Designing a minibinder against peroxisomal trans-2-enoyl-CoA reductase

The target is this enzyme from Peronosporaceae, or possibly one domain of it: MKEHGGSIVNIIIVLDKGNPCLAHSAAARAGIESLSKSLSVEWASSGITLNCVAPGIILSSCVENYPSGAEMLVYAAEKATAAKRMGSVEEVSASVLYYLSPAGAYVTGDTMHVDGGWHLMGPLLDVPEHENNRSYGTCKL

The starting design is a 69-residue minibinder: SNIHIDLSDVPEERYQQVLQMVVDMARRGGFDSDPEVEMYPLPDGATLMIVRMREGEEEITFFVRLHPN

Folding the sequences together gives this model.
């Protein structure tokens, strides 16, 4: 079972600031990220590394076939990332290749953001106007 | 269209064990479909296994490199 080793890469999303309107998807992928850290330690004796890639706003062929959505994503990337552009599929693939190659053999339990700095920037969406301004920042669920 | 592969279709026991590990992790994260698996031999003798699992319209992808025998 431990005789050959290997590398595993999970594709998640940028999770650092939460994902309004995508809460179910974000929760599932946050679970995978957390499991990856725990399992990276548990599976290390098998010679297995386990890492995550968190892509930001990426230009894909699906985006090219949906022009109005593409314009929104271009605008979002320009405003919400330090790079002020979308990333490419090739840029995401390069990070996966790093982890799967011998160059990544000492890296496990890690998450690489391939997001042009998005996870460090302010919110993509404006905060909705408050209807009661007596206690800003208090959350009652 | 989706390709559904059960564990008995994976040719080697070590690949089957790693696939089961990945599937179990995905299911614990809420992705409960049958896995869709692609396997590619690499020039150095390793195998690239790509595993996709779904929950509704959501998909998660795992890239797995297994060292050669």
């Amino acid at each position: 079972m431990k005789e050959h080793g290997g590398s595993i890469v999970n594709i998640i999303i940028v999770l650092d600031k939460g994902n309004p309107c995508l809460a179910h998807s974000a929760a599932a992928r946050a679970g995978i990220e957390s499991l990856s850290k725990s399992l990276s330690v548990e599976w290390a004796s098998s010679g297995i590394t386990l890492n995550c890639v968190a892509p930001g706003i990426i230009l894909s062929s699906c985006v090219e076939n949906y022009p109005s959505g593409a314009e929104m994503l271009v605008y979002a990337a320009e405003k919400a990332t330090a790079a002020k552009r979308m990333g490419s599929v090739e840029e995401v693939s390069a990070s996966v290749l790093y982890y799967l190659s011998p160059a990544g053999a000492y890296v496990t339990g890690d998450t690489m953001h391939v997001d042009g700095g998005w996870h460090l920037m302010g919110p993509l969406l404006d905060v909705p106007e408050h209807e009661n301004n007596r206690s800003y920042g208090t959350c009652k669920l | 269209s989706n390709i559904h592969i059960d564990l008995s279709d994976v040719p080697e026991e070590r690949y089957q064990q790693v696939l089961q590990m990945v599937v179990d992790m995905a299911r614990r994260g809420g992705f409960d479909s049958d896995p869709e698996v692609e396997m590619y031999p690499l020039p150095d003798g390793a195998t690239l296994m790509i595993v996709r699992m779904r929950e509704g319209e959501e998909e998660i992808t795992f890239f797995v490199r297994l060292h050669p025998n």

The binder's third strand lies alongside a target strand, with binder Thr61, Phe63 and Arg65 forming backbone hydrogen bonds to target Ile11, Val9 and Ser7. The binder's first helix and the loop after it cover a largely hydrophobic patch that includes target Ile8, Ile32, Leu35, Leu39, Trp43 and Leu50.

All structures and binding effects here come from computation, not experiment. Each variant is built from the best design so far, called the reference, and compared with it. Substitutions are always in the binder.

1. Phe63 to Glu in the third strand, with Pro68 to Leu in the tail, is predicted to bind far worse. Phe63 rests against target Ile11 and Val96, while Pro68 only grazes target His4. The variant has no reliable docked structure. A short, charged side chain is plausibly a poor match for that greasy surface, although the tail substitution may contribute.

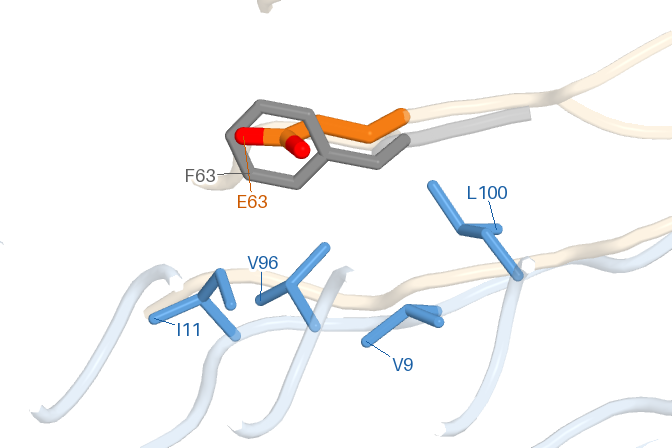
Phe63 to Glu, overlaid on the earlier pose near target Val9, Ile11, Val96 and Leu100, with the old side chain in gray, the new one in orange and target residues in blue. Here and below, any dashes link polar atoms that lie close in one sampled model; only those that persist from model to model count as bonds in the text.

2. Phe63 to Asn, on its own, is also predicted to bind far worse. Again the binder cannot be placed with confidence. Asn is neutral, so charge is not needed to cause trouble here. More likely, its small polar side chain cannot replace the ring's cover over target Ile11 and Val96.

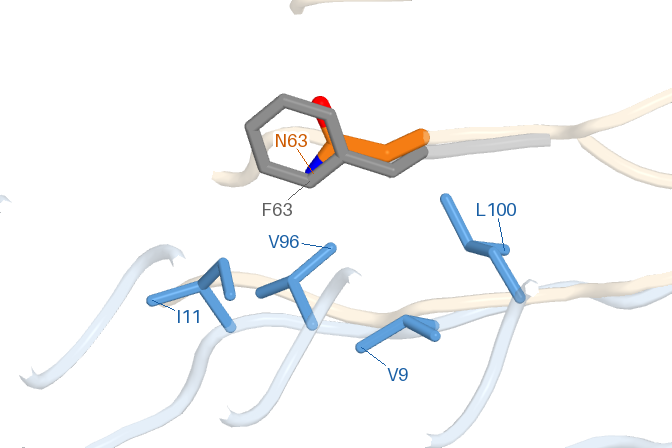
Phe63 to Asn, overlaid on the earlier pose beside target Val9, Ile11, Val96 and Leu100.

3. With Ile3 to Ala, in the binder's opening loop, the design is predicted to bind better. Neither side chain makes a lasting contact with the target, but binder Val18 now meets target Ile8. Any effect is presumably indirect, and the contacts do not reveal how it arises. This variant becomes the reference.

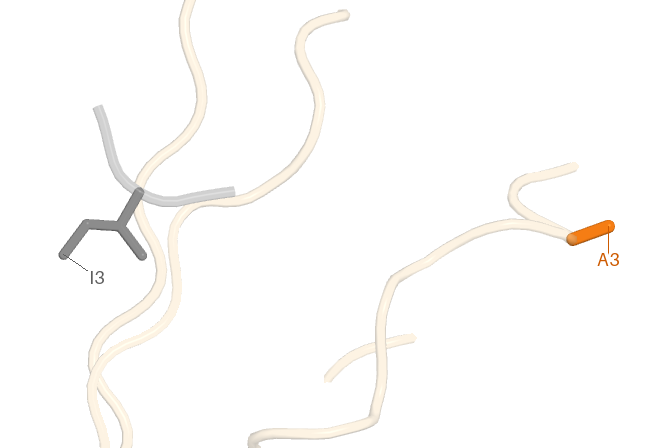
Ile3 to Ala, with the old binder overlaid on the new pose and no target residue near enough to draw.

4. Gly56 to Asp, in the loop before the third strand, and Arg65 to Leu, within that strand, together give a design predicted to bind worse. Position 56 stays clear of the target. Leu65 keeps both the backbone bond to target Ser7 and the contact with Leu100, while binder Met25 loses target Leu50. The loop may need glycine's flexibility, but the two effects cannot be separated.

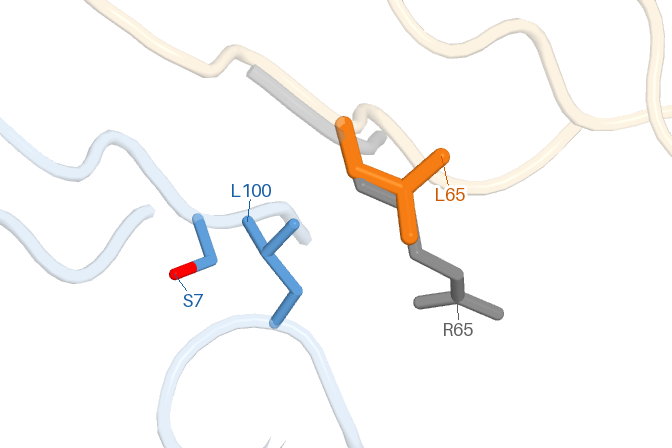
Arg65 to Leu, with target Ser7 and Leu100.

5. Val22 to Leu in the first helix, paired with Phe63 to Thr, is predicted to bind much worse. No dependable complex emerges. Val22 sits against target Ile8, where a larger side chain could be crowded, and Thr offers target Ile11 and Val96 far less surface than Phe. Either could be responsible.

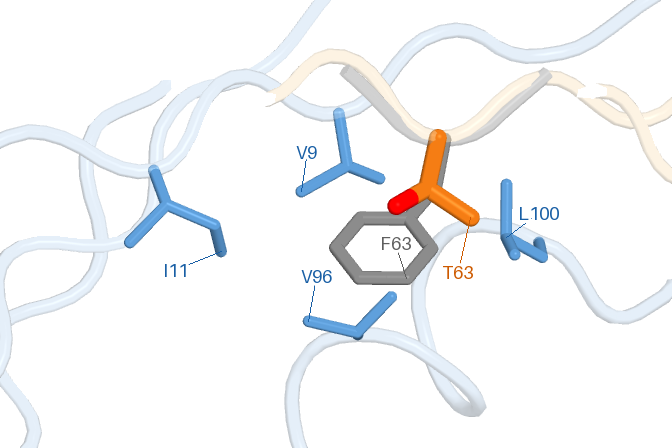
Phe63 to Thr, with target Val9, Ile11, Val96 and Leu100.

6. Changing Glu58 to Ile, at the start of the third strand, yields a design predicted to bind worse. Glu58 forms a hydrogen bond with target Ser25 and a salt bridge with Arg29, whereas Ile merely leans on His24 and Ser25. Binder Phe62 gains target Ile32, but binder Val18 loses Ile8. A wholly nonpolar side chain may be ill suited to this polar corner.

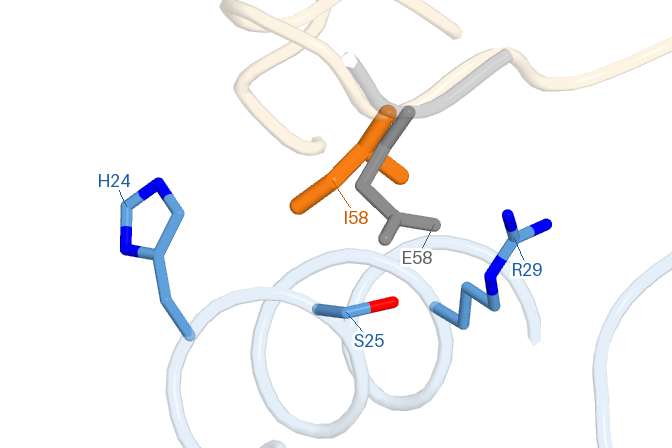
Glu58 to Ile, with target His24, Ser25 and Arg29.

7. Phe63 to Ile and Val64 to Asn, neighbors in the third strand, leave the design predicted to bind far worse. Ile63 retains the backbone bond to target Val9 and the contacts with Ile11 and Val96. Asn64 still touches target Ile8, but sets a polar amide against hydrocarbon, a possible cost. Farther along, binder His67 loses its backbone bond to target Gly5, suggesting that the end of the pairing loosens.

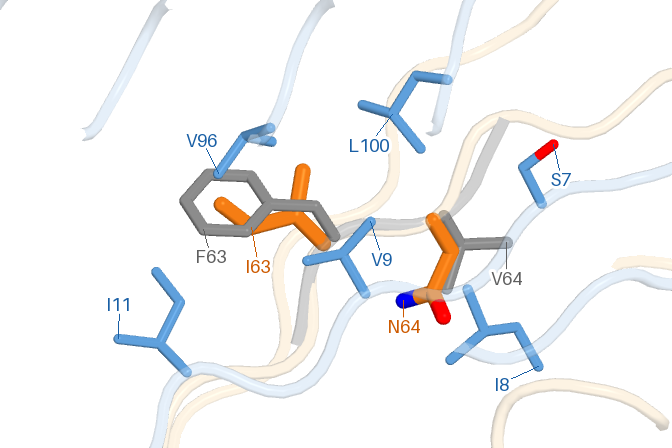
Phe63 to Ile and Val64 to Asn, with target Ser7, Ile8, Val9, Ile11, Val96 and Leu100.

8. The variant carrying Met25 to Leu in the first helix and Phe63 to Thr is predicted to bind worse. Leu25 holds on to target Leu35, Leu39 and Leu50 but misses Trp43. Thr63 keeps target Val9 and Val96 but misses Ile11. Both replacements seem to lack reach. The complex does hold together, so Thr63 alone probably does not account for the loss of a dependable structure in variant 5.

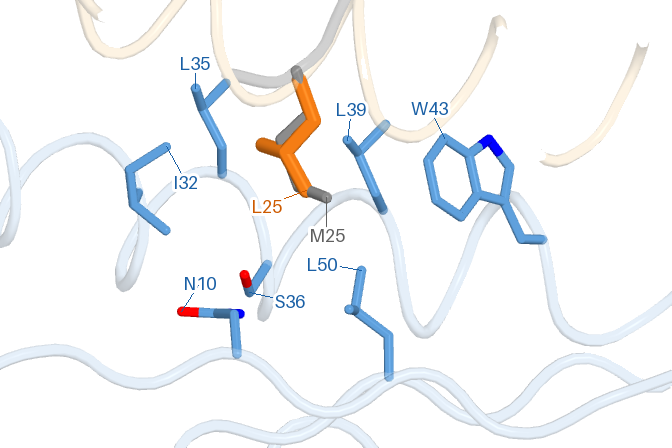
Met25 to Leu, with target Asn10, Ile32, Leu35, Ser36, Leu39, Trp43 and Leu50.

9. Glu58 to Thr and Phe63 to Lys, both in the third strand, are together predicted to bind better. Lys63 preserves the backbone bond to target Val9 and the contacts with Ile11 and Val96, probably by using its long hydrocarbon stem while its charged tip stays in water. Thr58 gives up target Ser25 and Arg29 and only brushes Ile12, Ile13 and Val14, so the salt bridge is dispensable here. Binder Glu59 also lets go of Arg29, and binder Val18 of Ile8. In exchange, binder Glu57 pairs with the backbone of target Leu15, binder Arg14 bonds to the backbone of Gly5, and binder Met25 reaches Ser36. The longer strand pairing may explain the gain, though neither substitution can be credited alone. Both enter the reference.

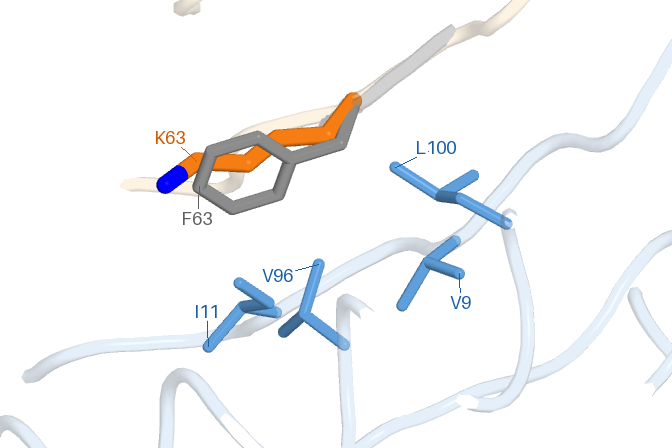
Phe63 to Lys, with target Val9, Ile11, Val96 and Leu100.

10. Lys63 to Arg produces a design predicted to bind far worse. Arg has the same charge and keeps the same partners, target Val9, Ile11 and Val96. Elsewhere, binder Met25 loses target Leu35 and Ser36, and binder Ile60 loses Asn10, while binder His67 picks up Gly6. Arginine's broad, charged head may nudge the binder out of position, although the local contacts do not explain so large a drop.

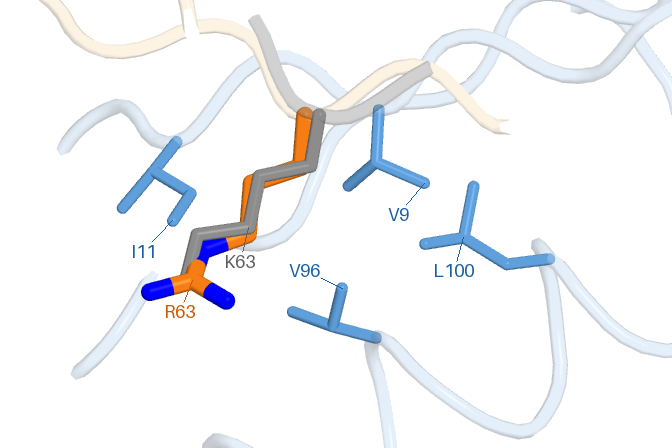
Lys63 to Arg, with target Val9, Ile11, Val96 and Leu100.

11. With Glu59 to Asn and Leu66 to Arg, near opposite ends of the third strand, the design is predicted to bind much worse. Its placement on the target becomes uncertain. In the reference, Glu59 pairs with the backbone of target Ile13, and Leu66 lightly touches Gly5 and Gly6. Asn tends to be a poor strand former, and Arg puts a charge where a hydrophobic residue sat. Either might unsettle the strand.

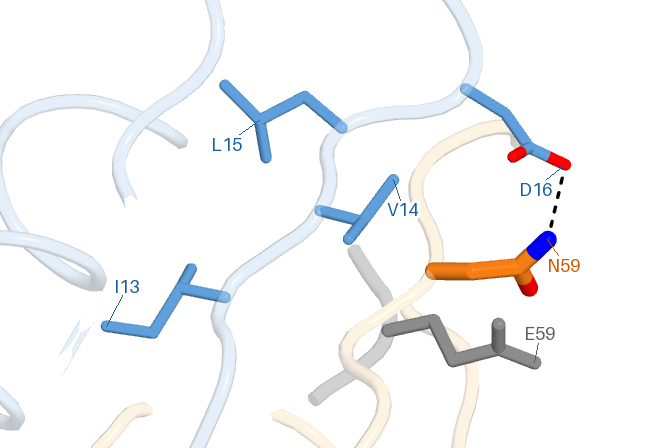
Glu59 to Asn, with target Ile13, Val14, Leu15 and Asp16.

12. Arg65 to Pro, in the third strand, is predicted to bind far worse. Arg65 forms a backbone hydrogen bond with target Ser7 and lies against Leu100, but the variant finds no convincing position. Proline lacks a backbone amide hydrogen and tends to kink strands, so it probably breaks the pairing.

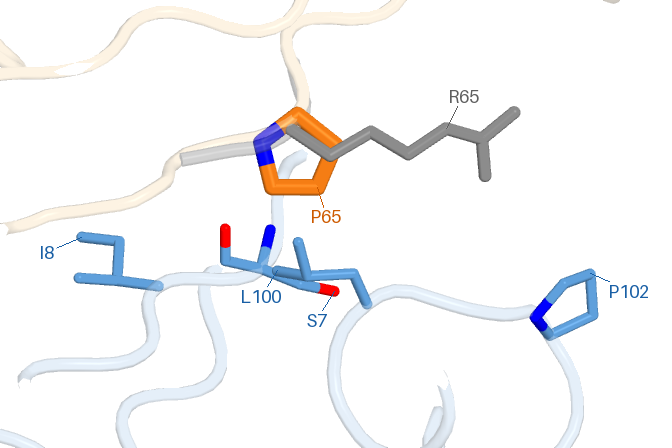
Arg65 to Pro, overlaid on the earlier pose near target Ser7, Ile8, Leu100 and Pro102.

13. Combining Arg14 to Lys in the first helix with Phe31 to Gly in the following loop gives a design predicted to bind far worse. There is no trustworthy complex to inspect. Arg14 bonds to the backbone of target His4 and Gly5, which the shorter Lys may not manage. Phe31 covers target Ile12 and Ile32, and Gly removes that cover entirely. Losing the ring seems the more drastic change, but it is not tested separately.

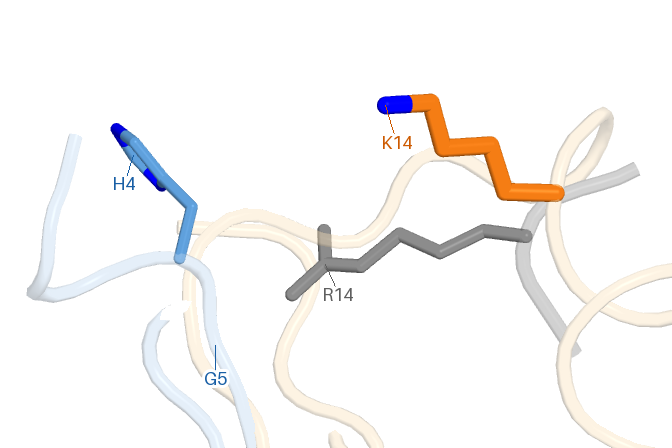
Arg14 to Lys, overlaid on the earlier pose beside target His4 and Gly5.

14. Val22 to Phe in the first helix, alongside Thr61 to Gln in the third strand, is predicted to bind much worse. The docking is again unreliable. Phe may be too bulky against target Ile8, and Gln replaces a good strand former that pairs with target Ile11. Both enlargements of Val22 fare badly, which suggests limited room, though each comes with a second substitution.

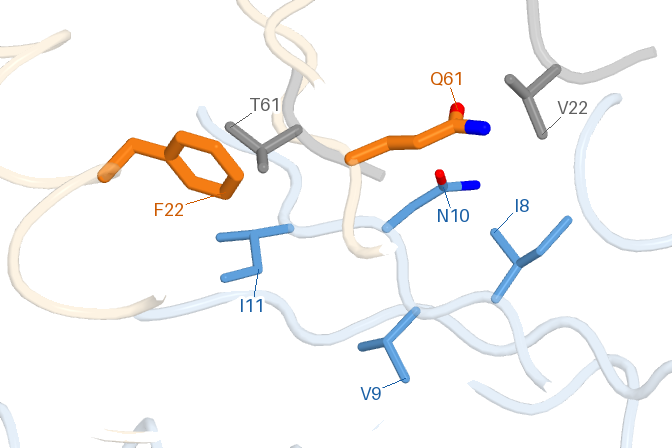
Thr61 to Gln and Val22 to Phe, with target Ile8, Val9, Asn10 and Ile11.

15. Arg65 to Leu in the third strand, with Asn69 to Ser at the end of the tail, is predicted to bind better. Leu65 keeps the backbone bond to target Ser7 and offers Leu100 a fully nonpolar partner. Ser69 just skims target His4, where Asn69 has no stable contact in the reference. The helix contacts shift too: binder Val18 gains target Ile8 and Trp43, and binder Met21 gains Leu39, while binder Met25 loses Trp43. Binder Arg14 releases target Gly5, and binder Lys63 releases Val96. Leu65 also appears in variant 4, so its companion substitution or the surrounding design evidently matters. The pair is carried forward.

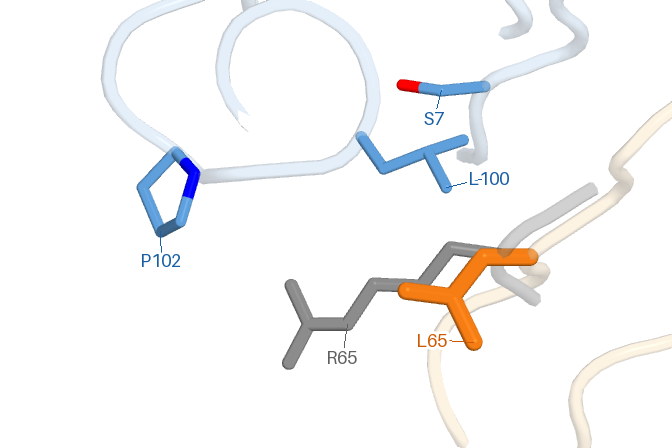
Arg65 to Leu, with target Ser7, Leu100 and Pro102.

16. Met25 to Phe, in the first helix, makes a design predicted to bind far worse. Met25 reaches target Ile32, Leu35, Ser36, Leu39 and Leu50. Phe keeps all but Leu50, and binder Phe31 comes away from target Ile12 and Ala28. Binder Phe62 and Lys63 gain target Ile8 and Ile11, respectively. A rigid ring probably cannot follow this surface as flexible methionine does.

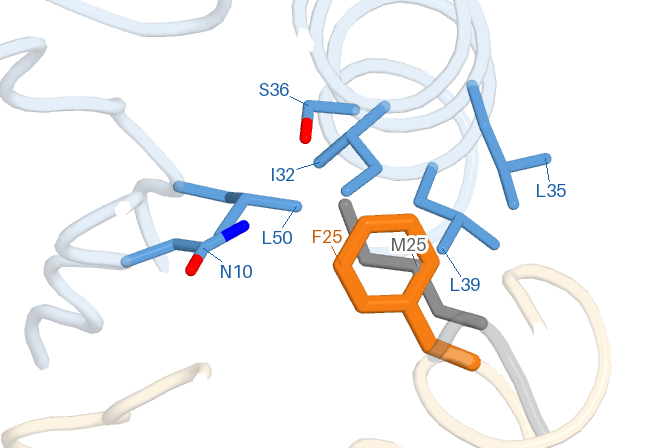
Met25 to Phe, with target Asn10, Ile32, Leu35, Ser36, Leu39 and Leu50.

17. Val64 to Ile, in the third strand, is predicted to bind about as well as the reference. Both branched, hydrophobic side chains rest on target Ile8, and the extra carbon brings no new contact. The reference keeps Val64.

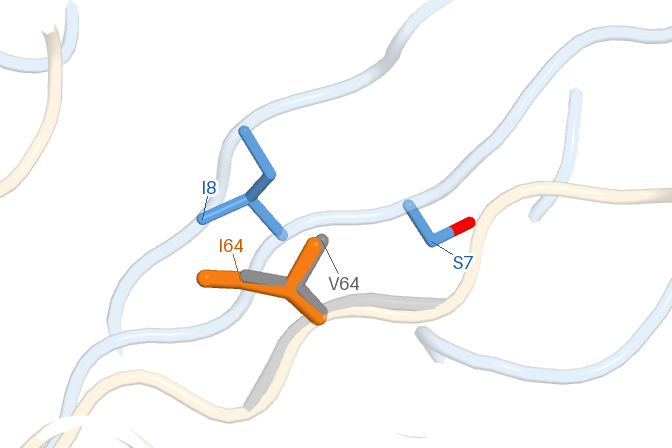
Val64 to Ile, with target Ser7 and Ile8.

The best design is variant 15, which carries Ile3 to Ala, Glu58 to Thr, Phe63 to Lys, Arg65 to Leu and Asn69 to Ser. It has a confidently modelled interface and is predicted to bind far better than the starting design.

Its sequence is: SNAHIDLSDVPEERYQQVLQMVVDMARRGGFDSDPEVEMYPLPDGATLMIVRMREGETEITFKVLLHPS

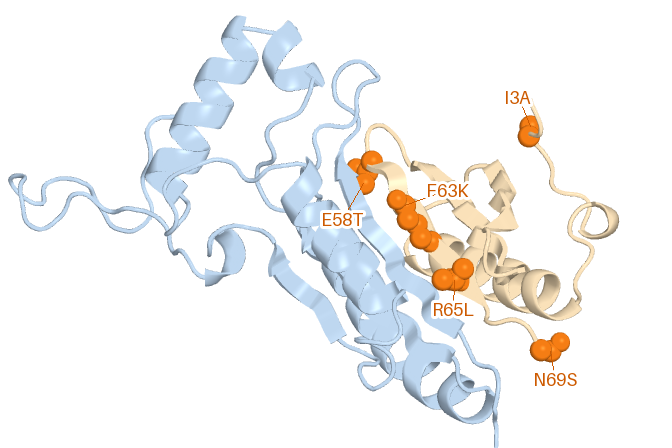
The whole final complex, with the target in pale blue, the binder in pale orange and side chains that differ from the start as orange spheres.

Against this target, the predictions favor a long, unbroken strand pairing. Binder positions 57, 59, 61, 63, 65 and 67 bond to the backbone of target Leu15, Ile13, Ile11, Val9, Ser7 and Gly5, respectively. Along that strand, Val or Ile suits position 64 against target Ile8. Position 65 accepts Leu or Arg against target Leu100, but not Pro. Position 63 works with Phe or, alongside Thr58, with Lys, and both have an extended nonpolar surface. Asn and Arg are best avoided there, while Glu, Thr and Ile appear only in unfavorable pairs. At position 58, the best design uses small, polar Thr, and Ile is disfavored.

The predictions also favor a closely fitted hydrophobic face beside the strand. Binder Val18 and Met21 cover target Ile8, Leu39, Trp43 and Leu50, while binder Phe31 and Ile60 meet target Ile12, and Ile60 also reaches Ile32. Flexible Met is the preferred residue at position 25, amid target Ile32, Leu35, Leu39 and Leu50. An aromatic ring at 25 should be avoided, as, more tentatively, should extra bulk at 22, a polar residue at 64 and the loss of the ring at 31.